The target is the carrier domain of the non-reducing polyketide synthase tazA from Aspergillus terreus.

Target sequence: SKVPGIVVEVLAELSGVEPDAIKMSTKLADIGIDSLVGMEMVHDLESKCECSLDMDEMAEVVTVNDVVQCVHKTL

Starting nanobody, numbered sequentially along the chain: QLQLVESGGGLVQAGGSMRLSCAASRNVDDYIMGWHRQAPGKQRELVAKIDNIGANYADSVKGRFTISRDNTKNTVYLQMNSLKVEDTAVYYCAARRYREREWYWGQGTQVTVSS

Predicted structure:
């Protein structure tokens, strides 16, 4: 699956954190993904993955892995 | 072209406090502003950021560090209290405009915490 790599790429671009520092267990808050930046994240992921993410589910994500799982559900 | 200049770093004893400043070369009201740090041999990590919604902190600094901004002076601050040896790093001011992907970085200021 290409989803984890795409998620890490998007998060690195938005956070300014190196991709190698972003693990599946990394908390979004620890790399500065709040609700404002989270809207950018959702937009980028929908575009890159050609998917439509559930905003109620996205409001509950905590870790990078949670984001990956939300994207997988749409595929 | 946004330029960021950090100041306020130096040597401090563990348990002490220090305030870093980051002066921007122009208005930054619509920027996401932050502090990152890099210890020797480690990857650069987010310390704190501030935007129009509020502030975020890395777990390692919550309760000890406070980010704030004074938009009339185009300046962002990092108040660091209860400093620990593991806070020793070069601290970089960083900025990105919402919906843009270009990052602007300062040259960094050294903070050294001695036991």
């Amino acid at each position: 699956s290409k989803v984890p790599g795409i998620v890490v790429e998007v998060l690195a671009e938005l956070s300014g954190v190196e991709p190698d520092a972003i693990k599946m267990s990394t908390k979004l808050a620890d790399i500065g993904i709040d609700s404002l930046v989270g809207m950018e994240m959702v937009h980028d992921l929908e575009s890159k993955c050609e998917c439509s993410l559930d905003m109620d589910e996205m409001a509950e994500v905590v870790t990078v892995n949670d984001v990956v799982q939300c994207v997988h559900k749409t595929l | 072209q946004l330029q960021l200049v950090e100041s306020g770093g130096g040597l401090v004893q563990a348990g002490g406090s220090m305030r870093l400043s980051c002066a921007a070369s122009r208005n930054v009201d619509d920027y996401i502003m932050g502090w990152h740090r890099q210890a020797p041999g480690k990857q650069r990590e987010l310390v704190a950021k501030i935007d129009n919604i509020g502030a975020n902190y890395a777990d390692s600094v919550k309760g000890r560090f406070t980010i704030s901004r004074d938009n009339t002076k185009n300046t962002v601050y990092l108040q660091m209290n209860s400093l620990k040896v593991e806070d020793t790093a070069v601290y970089y001011c960083a900025a990105r405009r919402y919906r843009e992907r270009e990052w602007y970085w300062g040259q960094g200021t050294q903070v050294t915490v001695s036991s």

All structures and effects on binding described here are computed rather than measured, and they may be mistaken.

## Variant 1

What do D51->K in CDR2 and Y98->L in CDR3 do to the starting nanobody, the first parent sequence?

Prediction: Computed affinity falls sharply, and no reliable pose emerges. In the parent, both residues rest on target L36, and Y98 also meets target E40. Lysine might have relieved the repulsion between D51 and target D34, but any such benefit appears outweighed. Either substitution could be responsible.

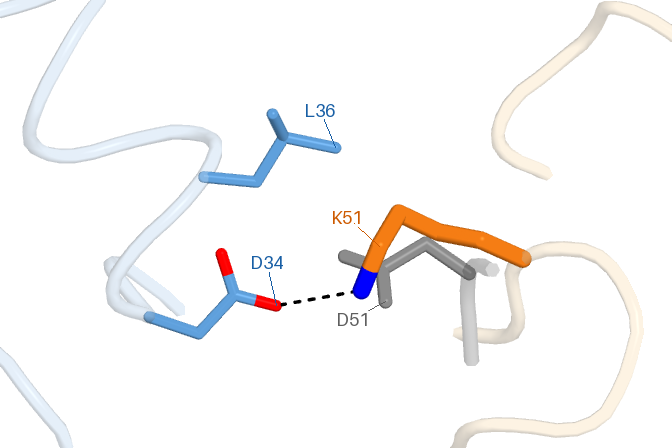
D51->K beside target D34 and L36, with the old side chain gray, the new one orange and target residues blue. Throughout, dashed lines are the polar contacts of just the one model drawn; only those that persist from model to model count as bonds in the text.

## Variant 2

How does the CDR3 pair Y98->F and W103->T fare?

Prediction: It is a far poorer predicted binder, with no dependable placement. W103 had covered target L14, S15 and G16 and hydrogen-bonded to the backbone of target E13. Threonine removes that broad ring, whereas phenylalanine removes only a hydroxyl, making position 103 the likelier, though unproven, cause.

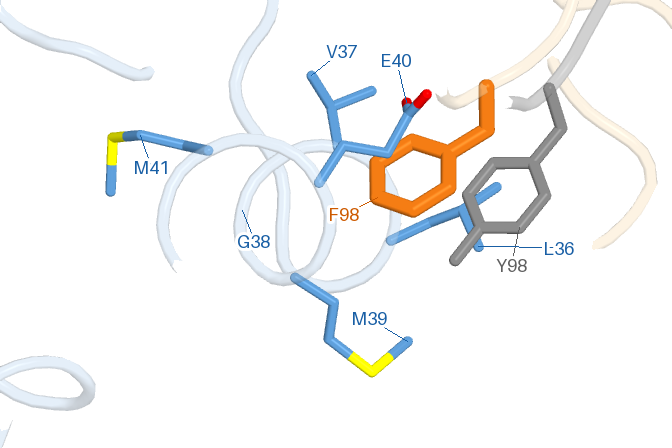
Y98->F laid onto the parent's pose, near target L36, V37 and E40.

## Variant 3

What follows from D51->R in CDR2 with R99->K in CDR3?

Prediction: The pair is predicted to weaken binding greatly, leaving the pose uncertain. R99 bonds to target E40 through its backbone, which lysine could also do. Suspicion therefore leans toward position 51, where a long, positive side chain may fit poorly against target L36.

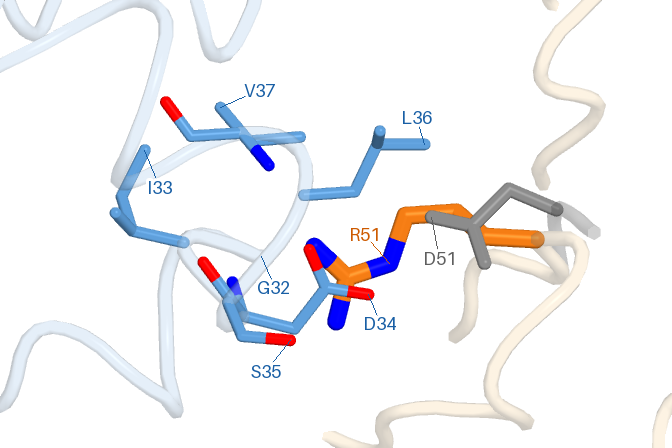
D51->R superimposed on the parent's pose, near target D34, S35 and L36.

## Variant 4

Do K49->L and N56->H, both in CDR2, help or hurt?

Prediction: This variant comes out far behind in the prediction and cannot be placed reliably. Leucine cannot reproduce the salt bridge from K49 to target D34. N56 only grazed target A29 and D34, but a histidine ring could crowd that spot.

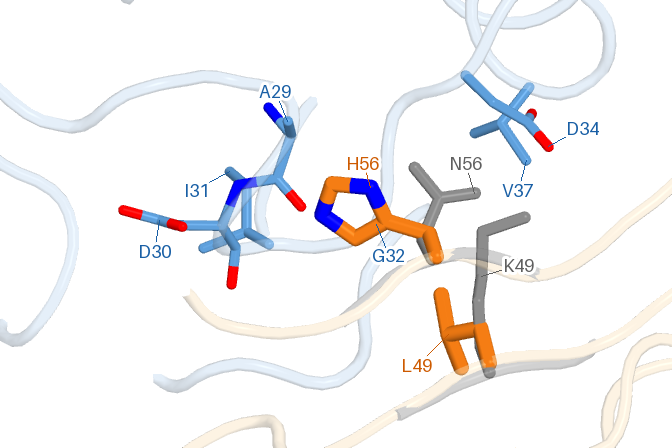
K49->L and N56->H laid onto the parent's pose, near target A29, G32 and D34.

## Variant 5

What happens when CDR3 takes E100->H and W103->N?

Prediction: The combination is predicted to be roughly neutral, and the parent sequence stays. The nanobody adopts a different pose, with N103 against target L36 instead of the E13 to G16 stretch. Position 100 loses its faint contact with target E40. Because the pose moves, this does not show that asparagine can do the tryptophan's job.

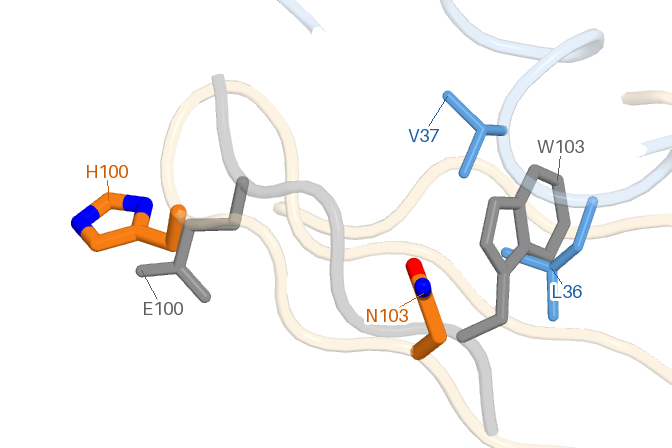
W103->N and E100->H with target L36 and V37, the parent laid onto the new pose.

## Variant 6

How do R96->G and R99->Q in CDR3 affect binding?

Prediction: Modelled affinity falls steeply, with no convincing pose. R96 lay against target L14, hydrogen-bonded to its backbone and formed a salt bridge with target E40. Glycine has no side chain for these roles, which plausibly matters more than the substitution at 99, where the contact uses the backbone.

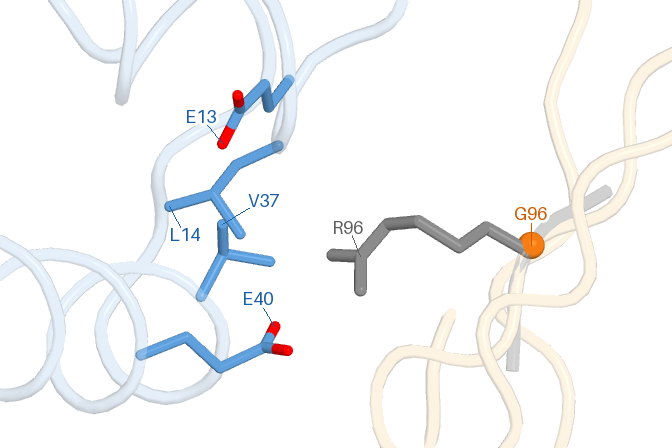
R96->G overlaid on the parent's pose, near target L14 and E40.

## Variant 7

What does W103->H in CDR3 do alone?

Prediction: It is predicted to be strongly deleterious, and the pose becomes uncertain. Histidine is aromatic and can donate a hydrogen bond, but it is smaller and more polar. The original pose probably depends on tryptophan's reach across target E13 to G16.

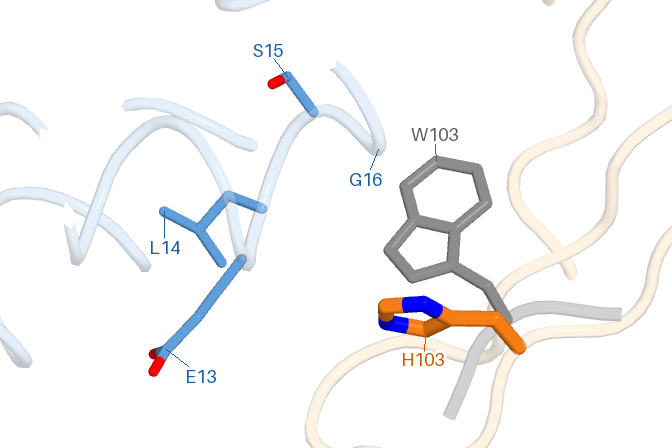
W103->H laid onto the parent's pose, beside target E13 to G16.

## Variant 8

Where does the CDR3 pair R96->H and R99->K stand against the parent?

Prediction: It comes out far behind, without a trustworthy modelled complex. Lysine preserves the charge at 99, while histidine at 96 is short and mostly uncharged. It probably cannot span target L14 and E40 as arginine did, although its effect is not isolated.

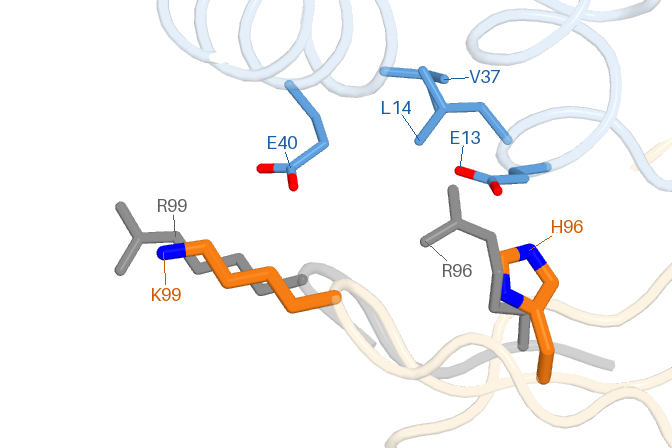
R96->H and R99->K with target E13, L14, V37 and E40.

## Variant 9

What is expected of A58->Y in CDR2 with W103->E in CDR3?

Prediction: Expected affinity falls a long way, and no clear pose remains. Glutamate replaces the tryptophan ring with a negative charge near target E13, a likely mismatch. A58 only brushed target D30, and a bulky tyrosine there may add its own cost.

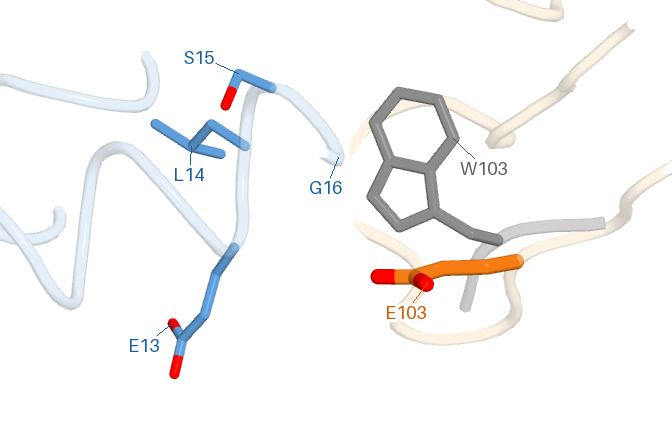
W103->E superimposed on the parent's pose, beside target E13 to G16.

## Variant 10

How does the nanobody respond to D29->I and I32->Y in CDR1?

Prediction: The pair is predicted to strengthen binding, and both substitutions enter the parent sequence. I32 hardly reached target V37 and E40, whereas Y32 lies against target L36, V37 and E40 and hydrogen-bonds to that glutamate. Binder I53 and N56 also gain contacts with target D34 and G32, respectively. Position 29 has no lasting contact before or after, but removing a negative charge could suit this acidic target, so the credit cannot be divided.

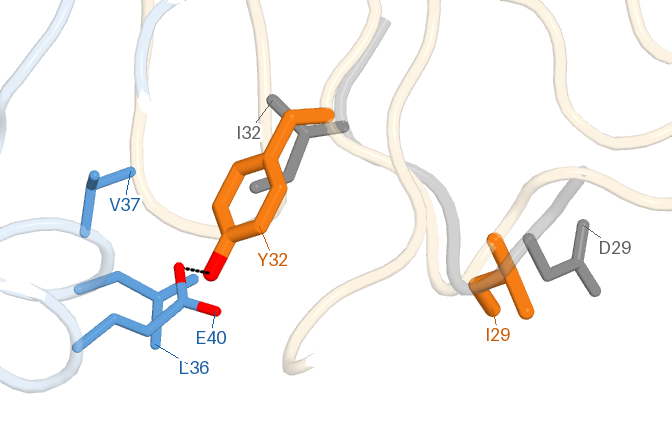
I32->Y and D29->I with target L36, V37 and E40.

## Variant 11

What do K49->F in CDR2 and R101->N in CDR3 do to this parent?

Prediction: They give a much poorer predicted binder whose placement is unreliable. K49 paired with target D34 and bonded to the backbone of target G32, while R101 paired with target E40 and D44. Removing both positive charges probably costs too much attraction.

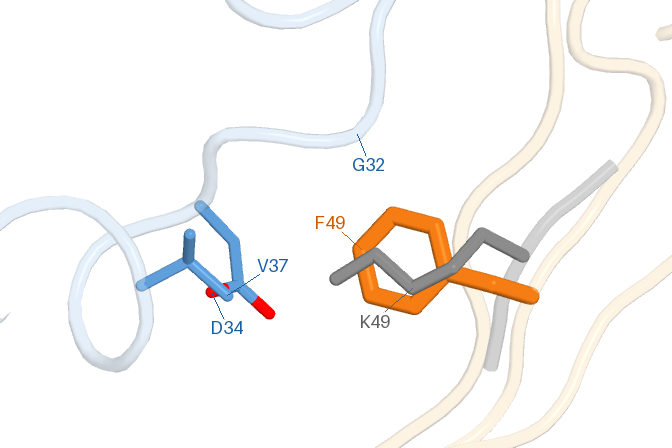
K49->F with target G32, D34 and V37.

## Variant 12

What results from two glycines, I53->G in CDR2 and R99->G in CDR3?

Prediction: Computed affinity is about level, so neither is kept. I53 had nestled against target D34, S35 and L36, which glycine can scarcely reach, and binder D51 loses its contact with target L36. G99 retains the backbone hydrogen bond to target E40. The contacts do not explain why the lost packing carries no net cost.

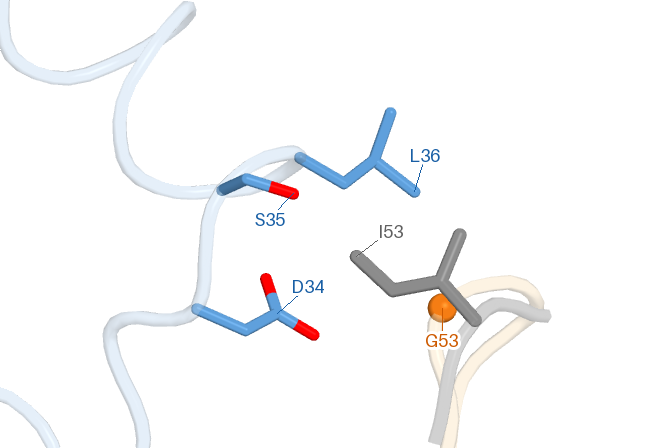
I53->G with target D34, S35 and L36.

## Variant 13

How do K49->R and Y57->N in CDR2 compare with the parent?

Prediction: They are predicted to weaken binding severely, and the pose is unresolved. Arginine keeps the charge, but its broad tip may not fit beside target G32 and D34. Y57 only skimmed target A29 and D30, though its ring might support the nanobody's own structure.

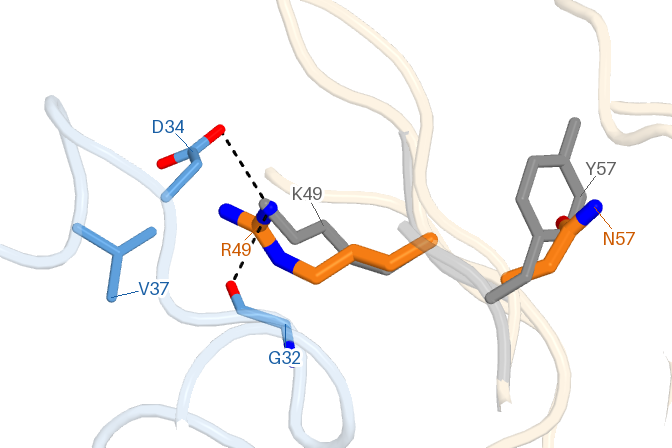
K49->R and Y57->N with target G32, D34 and V37.

## Variant 14

What does R99->G in CDR3 do by itself?

Prediction: Modelled affinity rises, and G99 joins the parent sequence. The backbone hydrogen bond to target E40 persists, so contacts do not explain the gain. Glycine may let the loop bend more comfortably. Since variant 12 differs only by I53->G, that substitution apparently cancelled the benefit there.

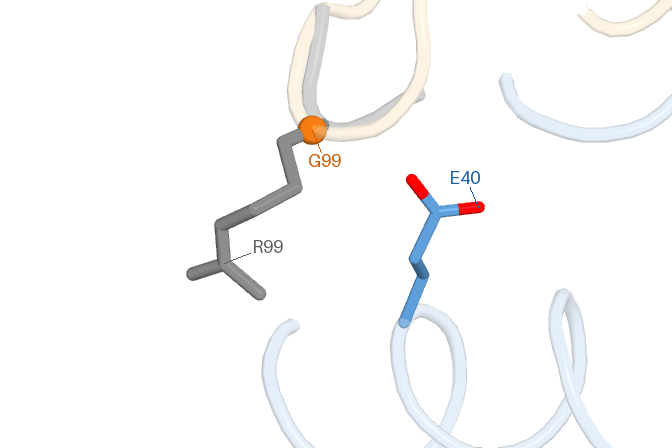
R99->G beside target E40.

## Variant 15

What comes of Y32->I in CDR1 together with K49->Q in CDR2?

Prediction: This is a better predicted binder and becomes the parent sequence. Q49 gives up the salt bridge to target D34 and hydrogen-bonds to the backbone of target G32. Y32, which in the latest parent rested only on target V37, reverts to an isoleucine with marginal contact. Meanwhile, binder Y98 gains a hydrogen bond to the backbone of target L36 and packing against target E40. Neither substitution is isolated, but the salt bridge is evidently dispensable here.

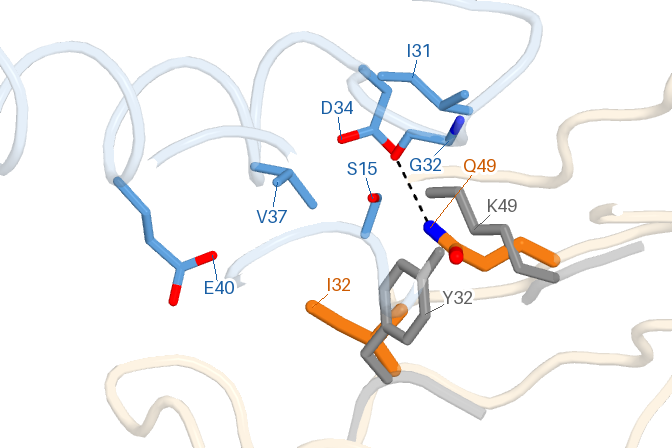
Y32->I and K49->Q with target G32, D34, V37 and E40.

## Variant 16

How do N56->L in CDR2 and G99->I in CDR3 fare?

Prediction: Together they are predicted to be highly deleterious, with no credible pose. Leucine puts a nonpolar group where N56 lightly met target A29, G32 and D34. Branched isoleucine may restrict the backbone that bonds to target E40. Either could account for the loss.

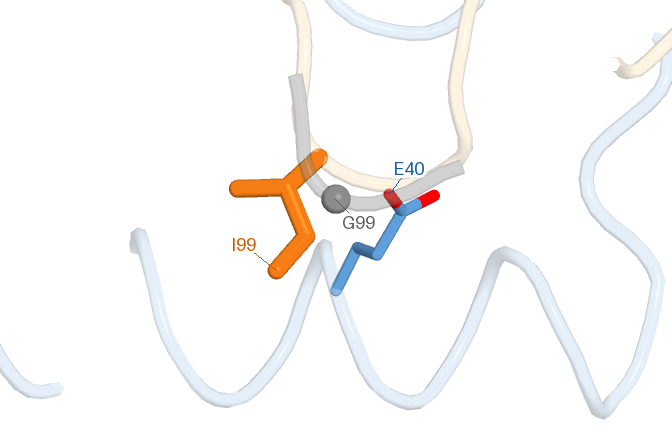
G99->I laid onto the parent's pose, beside target E40.

## Variant 17

What is the effect of Y98->K and G99->N in CDR3?

Prediction: The variant comes out behind in the prediction, and the parent stays. K98 still touches target L36 but loses tyrosine's hydrogen bond to that backbone and its packing against target E40. Binder I53 also loses contact with target D34. N99 keeps the backbone bond, so the missing ring is a plausible cause, though losing glycine may contribute.

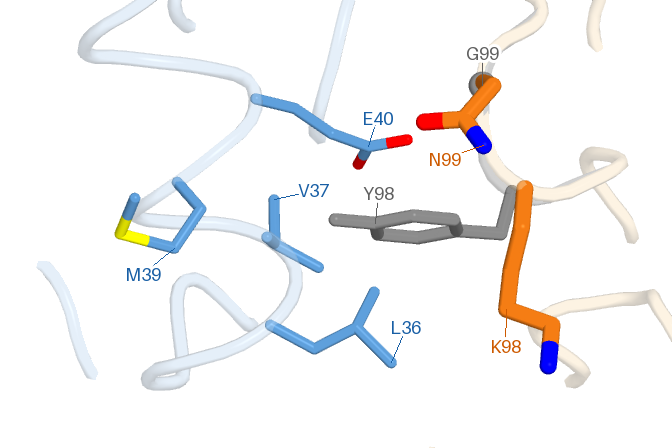
Y98->K and G99->N with target L36, V37, M39 and E40.

## What the predictions favor

The best design is variant 15, a far better predicted binder than the start, with a confidently modelled interface. It carries D29->I, K49->Q and R99->G.

Final sequence: QLQLVESGGGLVQAGGSMRLSCAASRNVIDYIMGWHRQAPGKQRELVAQIDNIGANYADSVKGRFTISRDNTKNTVYLQMNSLKVEDTAVYYCAARRYGEREWYWGQGTQVTVSS

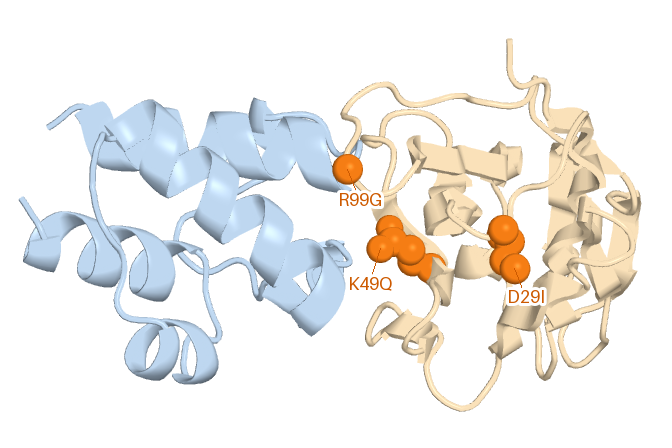
The final complex, with the target pale blue, the binder pale orange and side chains that differ from the start as orange spheres.

The predictions favor a CDR3 that combines large rings with well-placed positive charges. W103 covers target L14 to G16, Y98 lies on target L36 and E40, and R96 and R101 pair with target E40, the latter also with target D44. Of these, only W103 is tested by a lone substitution. Position 99 binds through its backbone and does best as glycine.

In CDR2, the favored side chains are isoleucine at 53, against target D34 to L36, and a slender hydrogen-bond donor at 49, glutamine or lysine, near target G32. Position 32 in CDR1 accommodates isoleucine or tyrosine. Framework Q43, R44, L46 and W105 complete the modelled interface but are never varied.

The predictions disfavor shrinking W103 if the pose is to be kept. On the weaker evidence of paired substitutions, they also advise against replacing R96, Y98 or R101, and against long positive side chains at 51, leucine, phenylalanine or arginine at 49, and leucine or histidine at 56.